Student: The target is an IS110 family transposase from Eubacteriales: MIKENFIYVGIDLHKETHTAVMIDCYNQKLGEITFPNRPADFPKLVTKVKKCNTDGKEVVYGLENAYGYGRALAVWLIDKGYLVKDVNTAISHRQAKHRGAMYRKSDSDDVEAIALATLNMLDKLPNACPNDAY

The starting binder is an antibody Fv: VH: QVQLVQSGAEVKKPGSSVKVSCKASGGSSSNNAFSWVRQAPGQGLEWMGGIFPLLGRTNYAQKFQGRVTITADESTSTAYMELSSLRSEDTAVYYCARDQNHDGFLLFWGQGTLVTVSS VL: DIQMTQSPSSLSASVGDRVTITCRASQSIEIDLNWYQQKPGKAPKLLIYAASNLLSGVPSRFSGSGSGTDFTLTISSLQPEDFATYYCQQDLDKPYTFGQGTKVEIK

Backbone model:
Amino acid sequence: MIKENFIYVGIDLHKETHTAVMIDCYNQKLGEITFPNRPADFPKLVTKVKKCNTDGKEVVYGLENAYGYGRALAVWLIDKGYLVKDVNTAISHRQAKHRGAMYRKSDSDDVEAIALATLNMLDKLPNACPNDAY
Amino acid sequence: QVQLVQSGAEVKKPGSSVKVSCKASGGSSSNNAFSWVRQAPGQGLEWMGGIFPLLGRTNYAQKFQGRVTITADESTSTAYMELSSLRSEDTAVYYCARDQNHDGFLLFWGQGTLVTVSS
Amino acid sequence: DIQMTQSPSSLSASVGDRVTITCRASQSIEIDLNWYQQKPGKAPKLLIYAASNLLSGVPSRFSGSGSGTDFTLTISSLQPEDFATYYCQQDLDKPYTFGQGTKVEIK
Repeated sequence: MIKENFIYVGIDLHKETHTAVMIDCYNQKLGEITFPNRPADFPKLVTKVKKCNTDGKEVVYGLENAYGYGRALAVWLIDKGYLVKDVNTAISHRQAKHRGAMYRKSDSDDVEAIALATLNMLDKLPNACPNDAY
Repeated sequence: QVQLVQSGAEVKKPGSSVKVSCKASGGSSSNNAFSWVRQAPGQGLEWMGGIFPLLGRTNYAQKFQGRVTITADESTSTAYMELSSLRSEDTAVYYCARDQNHDGFLLFWGQGTLVTVSS
Repeated sequence: DIQMTQSPSSLSASVGDRVTITCRASQSIEIDLNWYQQKPGKAPKLLIYAASNLLSGVPSRFSGSGSGTDFTLTISSLQPEDFATYYCQQDLDKPYTFGQGTKVEIK
């Protein structure tokens, strides 16, 4: 895959809310959004991503915890036809350390690491399959 | 850059069928949908339906339900649109277009295929 | 189905004129509105998506605005290459639907 043809959306998934950061292939931040973990609010993510995706590039979503609190969002995104990648905790943690973040200081640090992992590991990350796993 | 190349113009008799192909090249992702849009002479654009090959989903505009079949061959990056029971009012240019991210905006278009239905 | 109504159906303008084309949806489509340009014998070309996102390579004299039901395409200073037919299109719900088109002609 050609990394320049995508924007990358890293999503840090929590019980009551999710936080997303959008970056380009040069790791430049295009925007961010926090929204409730409710299906009625999931369109807010897509609307924000569209506003940040001014050139109509392909979008890849990297989700941490897609099989836990993020299952509803992951299923919803996949059903809409979006590319969703599973970012495990060990991968995102290593990305945070490479950025020099020894200790978590905010949710922004975590979500940026997920977005960066999605960019760096684009061809290697598995597709999220929250309902289709055996 | 993505290019969409369609099959050539066709002349058909009423009651027959036509199958138009659309080959995509130069793309970097398999997560794309194809849409089919037609334009009768001197008229506007009309969405007929589309296919999202990754999920195997097809959607048809109700006007064409039962007469249109849209398929794709992922191995060749080619979409097909077949329209049956042709009538003279089906005379149109048929475009394929790439529906980026399954969002419905049509970023890349084929050159169009003229289908003429005459007795 | 969501109906899209463009206004005007045609207009005559001179090079350098400011041109405004409107598009109205029969129900709210939020920002899910796209603008296309089509020249005779050619496929449509996407200019703007999500109401206001100007694609790379589209001249900055083109702009889009609006949300909900009322949308506008503006050409701030019409150029010779802008004489074409313009279509709005909603992508909120299938079937995707187009406006009837606005033909921009030389005066």

Where do they meet?

Tutor: Numbering each chain sequentially, the light chain faces the target helix bearing Lys50 and Lys51 and the loop after it. The heavy chain covers target Glu58, Val59 and Asp79 through Tyr82. All structures and outcomes here are computed predictions, untested by experiment.

Student: In the first round, do heavy Arg98 to Thr and light Tyr49 to Gly strengthen binding?

Tutor: No, predicted binding weakens sharply, so the start remains our baseline. Light Tyr49 hydrogen-bonds to the backbone of target Asn53 and Gly56, while heavy Arg98 only grazes target Glu58. The variant has no reliable placement. Stripping the ring from that target loop may be responsible, but neither swap is tested alone.

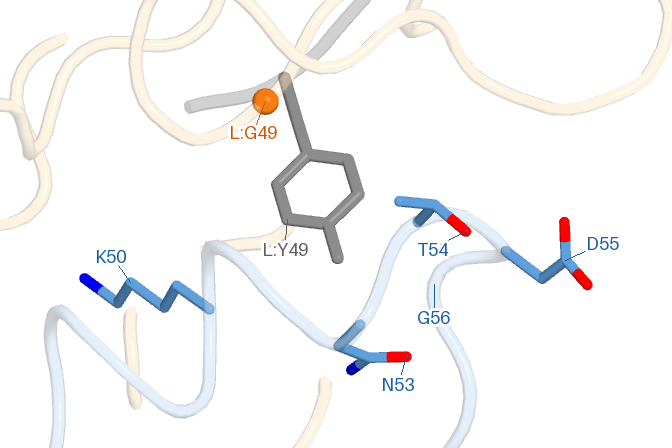
Light Tyr49 to Gly near target Asn53, Thr54 and Gly56, with the old side chain gray, the new residue orange and target residues blue. These views use one predicted model apiece and draw its polar contacts as dashes; only those that persist from model to model count as bonds in the text.

Student: After light Glu30 to Ile and light Leu54 to Thr, does the binder attach better?

Tutor: Yes, it is predicted to attach better, and this becomes the baseline. Light Ile30 brushes target Thr47, where glutamate had no lasting contact. Light position 54 stays marginal, and light Ser56 loses its hydrogen bonds to target Asp55. These contacts don't readily explain the gain.

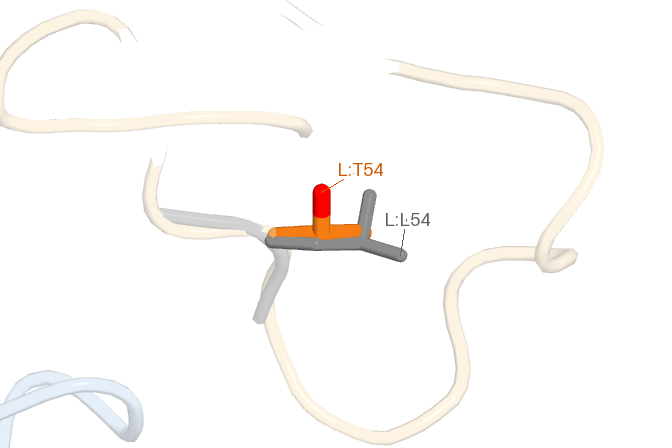
Light Leu54 to Thr, with no target residue close enough to draw.

Student: Would heavy His102 to Asp with light Asp91 to Glu improve our hit?

Tutor: No, it is a large predicted setback, with no dependable complex. In the baseline, heavy His102 hydrogen-bonds to target Lys80's backbone and rests against target Gly81, while light Asp91 hardly reaches target Lys50. This round cannot separate the swaps.

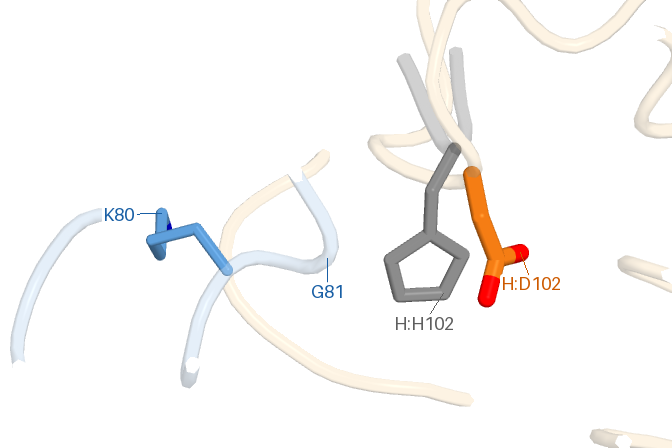
Heavy His102 to Asp beside target Lys80 and Gly81.

Student: Do heavy Asn31 to Phe and light Asn53 to Gln bring stronger binding?

Tutor: No, modelled binding is far weaker, and the binder's position becomes uncertain. Heavy Asn31 only skims target Gly81, but light Asn53 hydrogen-bonds to target Lys50's backbone and lies against target Thr54. Both replacements are larger, so crowding at either site is possible.

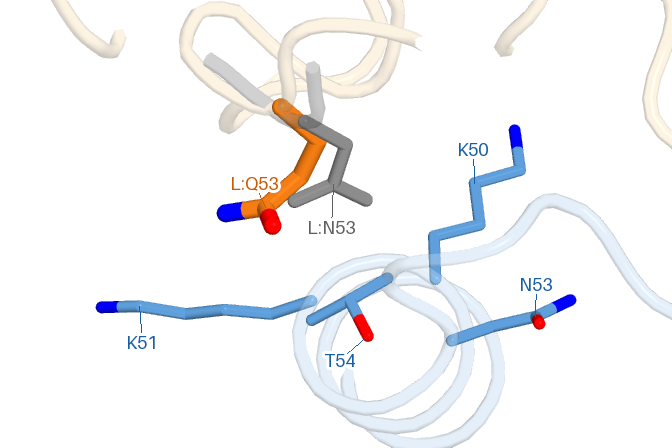
Light Asn53 to Gln near target Lys50, Lys51 and Thr54.

Student: Is attachment better with heavy Ser28 to Tyr and light Tyr49 to Gln?

Tutor: No, it is expected to be much poorer, and no convincing arrangement emerges. Heavy Ser28 normally touches target Ile2, and light Tyr49 lies on target Gly56. Flexible, polar glutamine may cover that loop poorly, though the bulky heavy-chain swap could also be responsible.

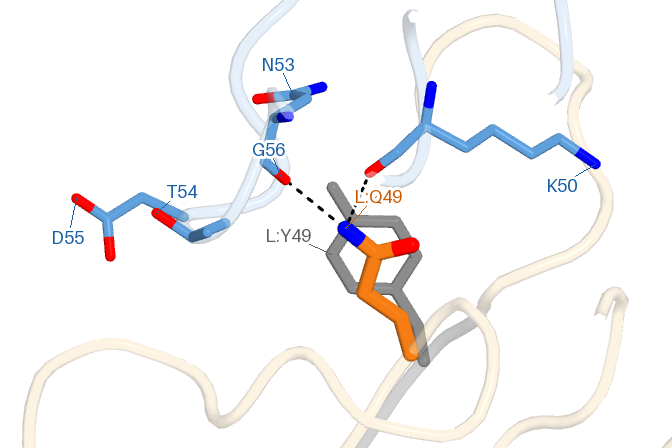
Light Tyr49 to Gln beside target Asn53, Thr54 and Gly56.

Student: Would heavy His102 to Asp alone be an improvement?

Tutor: No, it is a major predicted setback, enough by itself to leave the complex unresolved. Histidine meets the target backbone around Lys80 and Gly81. A carboxylate probably suits that spot badly, since backbone oxygens and target Asp79 are nearby.

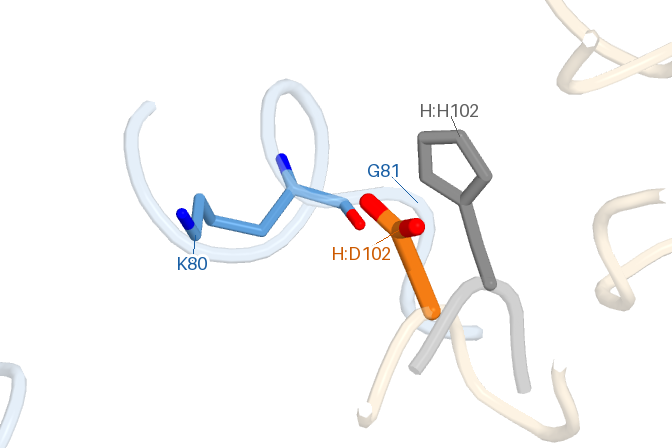
Heavy His102 to Asp next to target Lys80 and Gly81.

Student: Does heavy Asn101 to Val strengthen binding?

Tutor: No, computed binding drops steeply, leaving no trustworthy fit. Heavy Asn101 nestles among target Glu58, Val59 and Tyr82, hydrogen-bonding to the backbone of target Lys57 and Val59. Valine's branched hydrocarbon cannot make such bonds, which likely explains the loss.

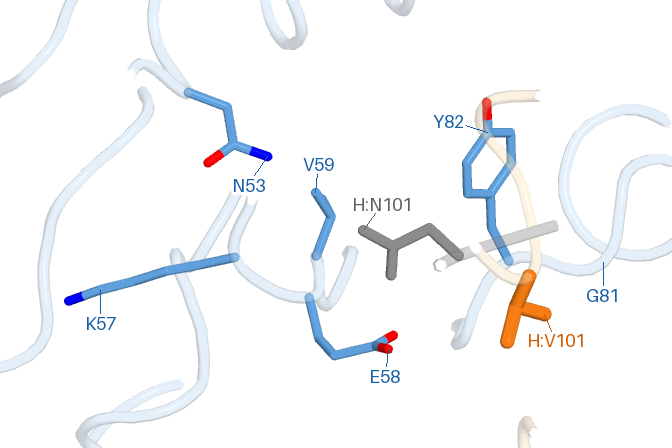
Heavy Asn101 to Val among target Lys57, Glu58, Val59 and Tyr82.

Student: Does it attach better after heavy Ser28 to Thr, Arg57 to Ser and Asn101 to Asp?

Tutor: No, it is predicted to attach far less well, without a settled position. Serine cannot keep heavy Arg57's salt bridge to target Asp79, and aspartate lacks the amide with which heavy Asn101 can donate hydrogen bonds. Either could matter, as could altering heavy Ser28 beside target Ile2.

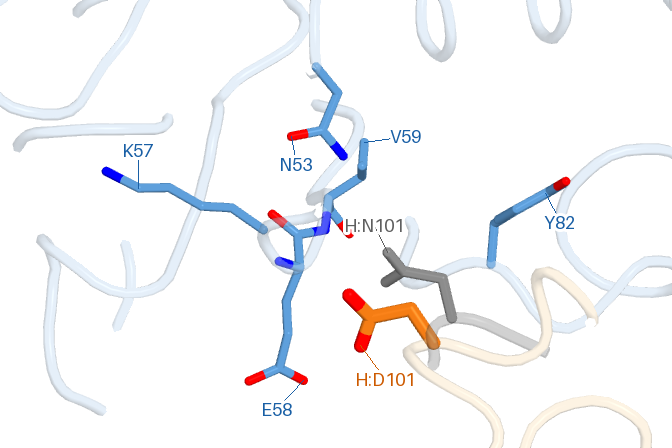
Heavy Asn101 to Asp, laid onto the earlier design's pose, near target Lys57, Val59 and Tyr82.

Student: Would heavy Asp103 to Glu with heavy Phe105 to Leu improve on the baseline?

Tutor: No, the prediction is a setback. Heavy Glu103 keeps the hydrogen bond to target Tyr82 but no longer presses against target Lys50, and leucine scarcely reaches target Gly56, where phenylalanine rested. Even conservative swaps seem to loosen this fit.

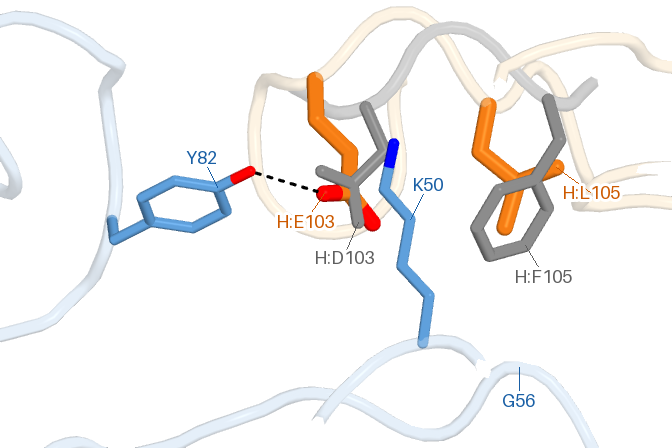
Heavy Asp103 to Glu and Phe105 to Leu with target Lys50, Gly56 and Tyr82.

Student: Does light Ile31 to Glu bring stronger binding?

Tutor: Yes, stronger binding is predicted, and the swap joins the baseline. Isoleucine leaned on target Thr47 and Lys51. Glutamate still lies along that lysine and adds a salt bridge, probably the source of the gain. Light Ile30 also settles against target Pro43 and Thr47, although some packing on the target loop is lost.

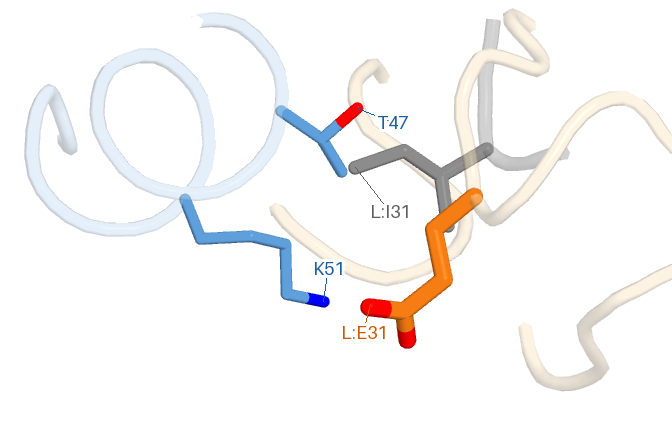
Light Ile31 to Glu beside target Thr47 and Lys51.

Student: Is attachment better after heavy His102 to Met?

Tutor: No, modelled attachment is about as before, so histidine stays. Both side chains rest on target Gly81. This suggests that aspartate's trouble comes from its charge or short reach, and that the ring is dispensable.

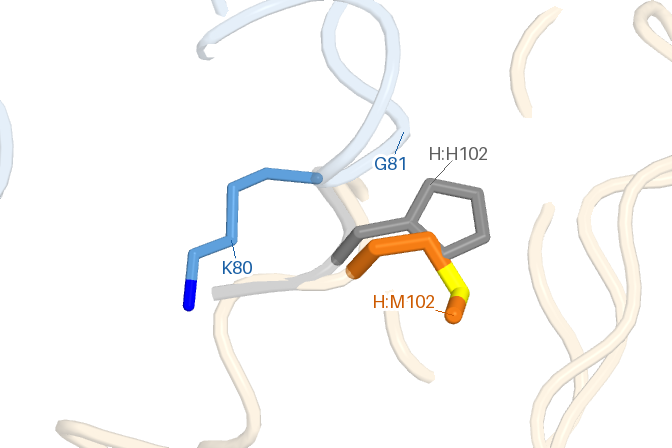
Heavy His102 to Met near target Lys80 and Gly81.

Student: Would heavy Ser30 to Lys, light Tyr49 to Leu and light Ser52 to Asp improve our hit?

Tutor: Yes, it is a predicted improvement, and all three carry forward. Light Asp52 turns a hydrogen bond with target Lys51 into a salt bridge. Light Leu49 gives up tyrosine's bonds to the target loop's backbone and leans on target Lys50, so those bonds appear replaceable. Heavy Lys30 loses serine's contact with target Met1. The new charge pair is a plausible cause, but it isn't isolated.

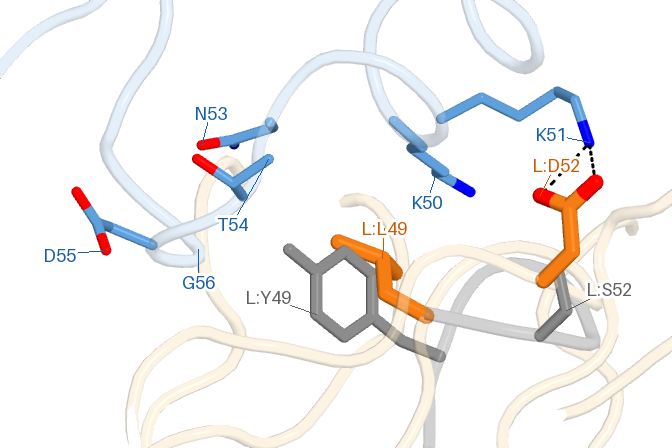
Light Tyr49 to Leu and Ser52 to Asp near target Lys50, Lys51 and Thr54.

Student: Does heavy Asn31 to Asp strengthen binding?

Tutor: No, computed binding roughly matches the baseline, which stands. Either residue only grazes target Glu58, perhaps too loosely for the like charges to cost much.

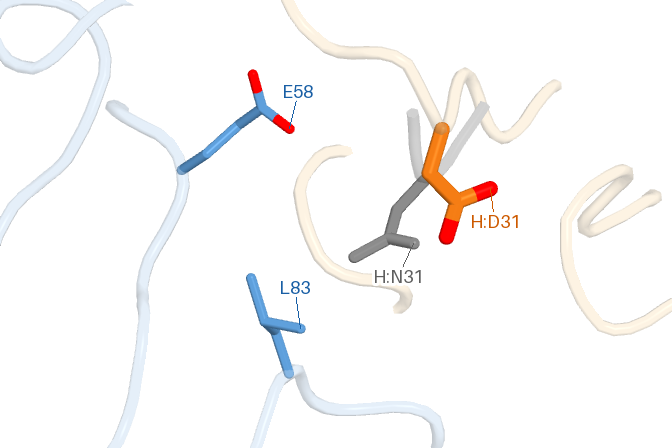
Heavy Asn31 to Asp near target Glu58 and Leu83.

Student: After heavy Asn31 to Arg and light Asn53 to Val, does it attach better?

Tutor: Yes, better attachment is predicted, making this the baseline. The long, positive arginine reaches target Glu58 and forms a salt bridge. Light Val53 sheds asparagine's hydrogen bonds to the target backbone but stays against target Lys51, whose hydrocarbon stem may suit it. Light Leu49 now meets target Thr54, and heavy Leu107 meets target Asp55. Either swap could drive the gain.

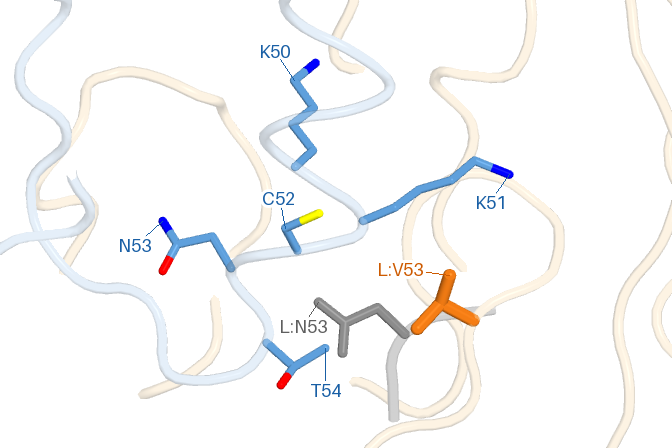
Light Asn53 to Val beside target Lys50, Lys51 and Thr54.

Student: Would light Leu49 to Phe with light Asp52 to Glu be an improvement?

Tutor: No, it is a severe predicted setback. Phenylalanine still touches target Thr54, and glutamate still pairs with target Lys51. Elsewhere, light Leu55 and heavy Leu107 lose their hold on the target loop, while heavy Asn101 and His102 gain bonds to the target backbone. Extra bulk may shift the binder, but the contacts don't explain so large a drop.

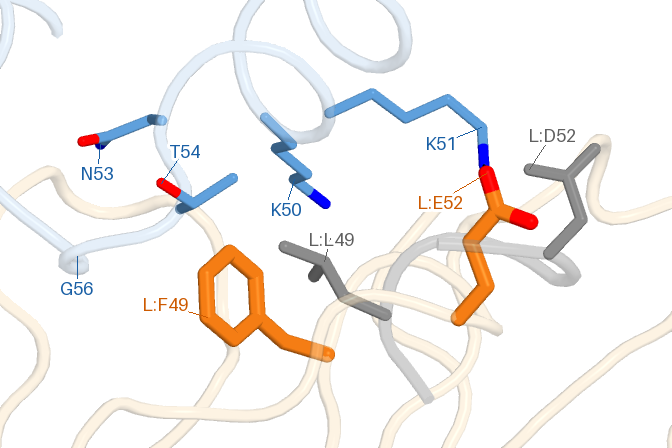
Light Leu49 to Phe and Asp52 to Glu near target Lys51 and Thr54.

Student: Do heavy Ser29 to Phe and heavy Asp103 to Leu bring stronger binding?

Tutor: No, predicted binding weakens. Leucine sits against target Lys50 and Tyr82 but loses aspartate's hydrogen bond to that tyrosine. Heavy Phe29 finds no steady partner, where serine brushed target Asn5. A short acid may fit heavy position 103 best, though neither replacement there is tested alone.

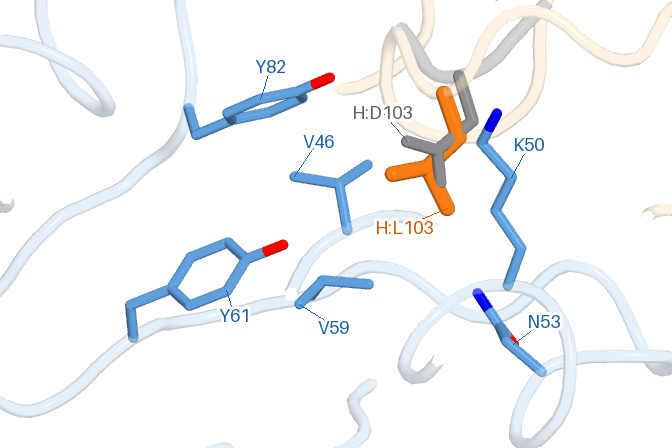
Heavy Asp103 to Leu among target Val46, Lys50 and Tyr82.

Student: Does it attach better with light Asp93 to Ser?

Tutor: No, expected attachment is about the same, and the baseline stays. The salt bridge to target Lys80 disappears at little apparent cost, perhaps because water can satisfy those charges nearly as well.

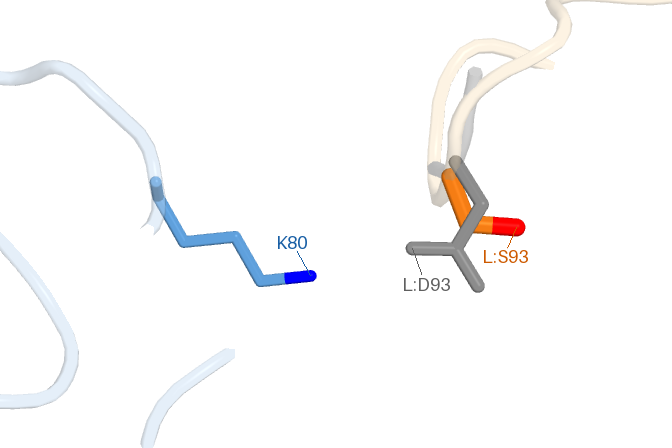
Light Asp93 to Ser near target Lys80.

Student: Which design comes out best overall?

Tutor: It carries heavy Ser30 to Lys and Asn31 to Arg, plus light Glu30 to Ile, Ile31 to Glu, Tyr49 to Leu, Ser52 to Asp, Asn53 to Val and Leu54 to Thr. It is predicted to bind far better than the start, with a confidently modelled interface.

Its sequence is: VH: QVQLVQSGAEVKKPGSSVKVSCKASGGSSKRNAFSWVRQAPGQGLEWMGGIFPLLGRTNYAQKFQGRVTITADESTSTAYMELSSLRSEDTAVYYCARDQNHDGFLLFWGQGTLVTVSS VL: DIQMTQSPSSLSASVGDRVTITCRASQSIIEDLNWYQQKPGKAPKLLILAADVTLSGVPSRFSGSGSGTDFTLTISSLQPEDFATYYCQQDLDKPYTFGQGTKVEIK

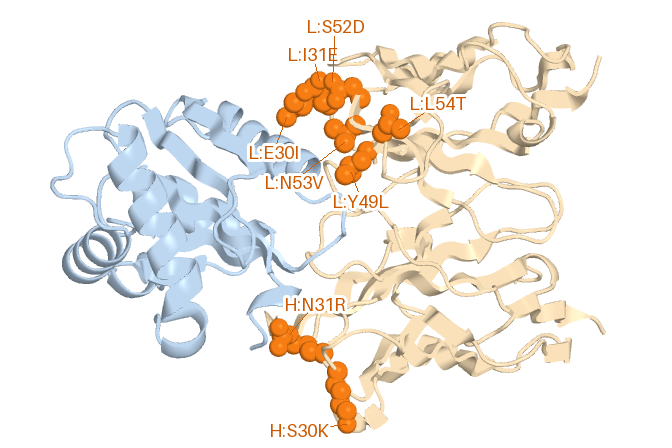
The whole final complex, with the target pale blue, the binder pale orange and side chains that differ from the start as orange spheres.

Student: So what does this target want from a binder?

Tutor: The predictions favor acids around the target's adjacent lysines: light Glu31 and Asp52 for target Lys51, and light Asp32 and Asp91 for target Lys50. They also favor heavy Arg31 opposite target Glu58, and moderately sized hydrophobic side chains at light Ile30, Leu49 and Val53. Among the retained swaps, only light Glu31 shows its benefit alone.

In the heavy chain's third loop, they favor keeping Asn101's amide against the target backbone, Asp103's short acid at target Tyr82, and Phe105's ring over target Lys50 and Gly56. They argue against valine at heavy 101 and aspartate at heavy 102. Less certainly, since those swaps come in groups, they disfavor aspartate at heavy 101, losing heavy Arg57, lengthening the acids at heavy 103 or light 52, and glycine, glutamine or phenylalanine at light 49.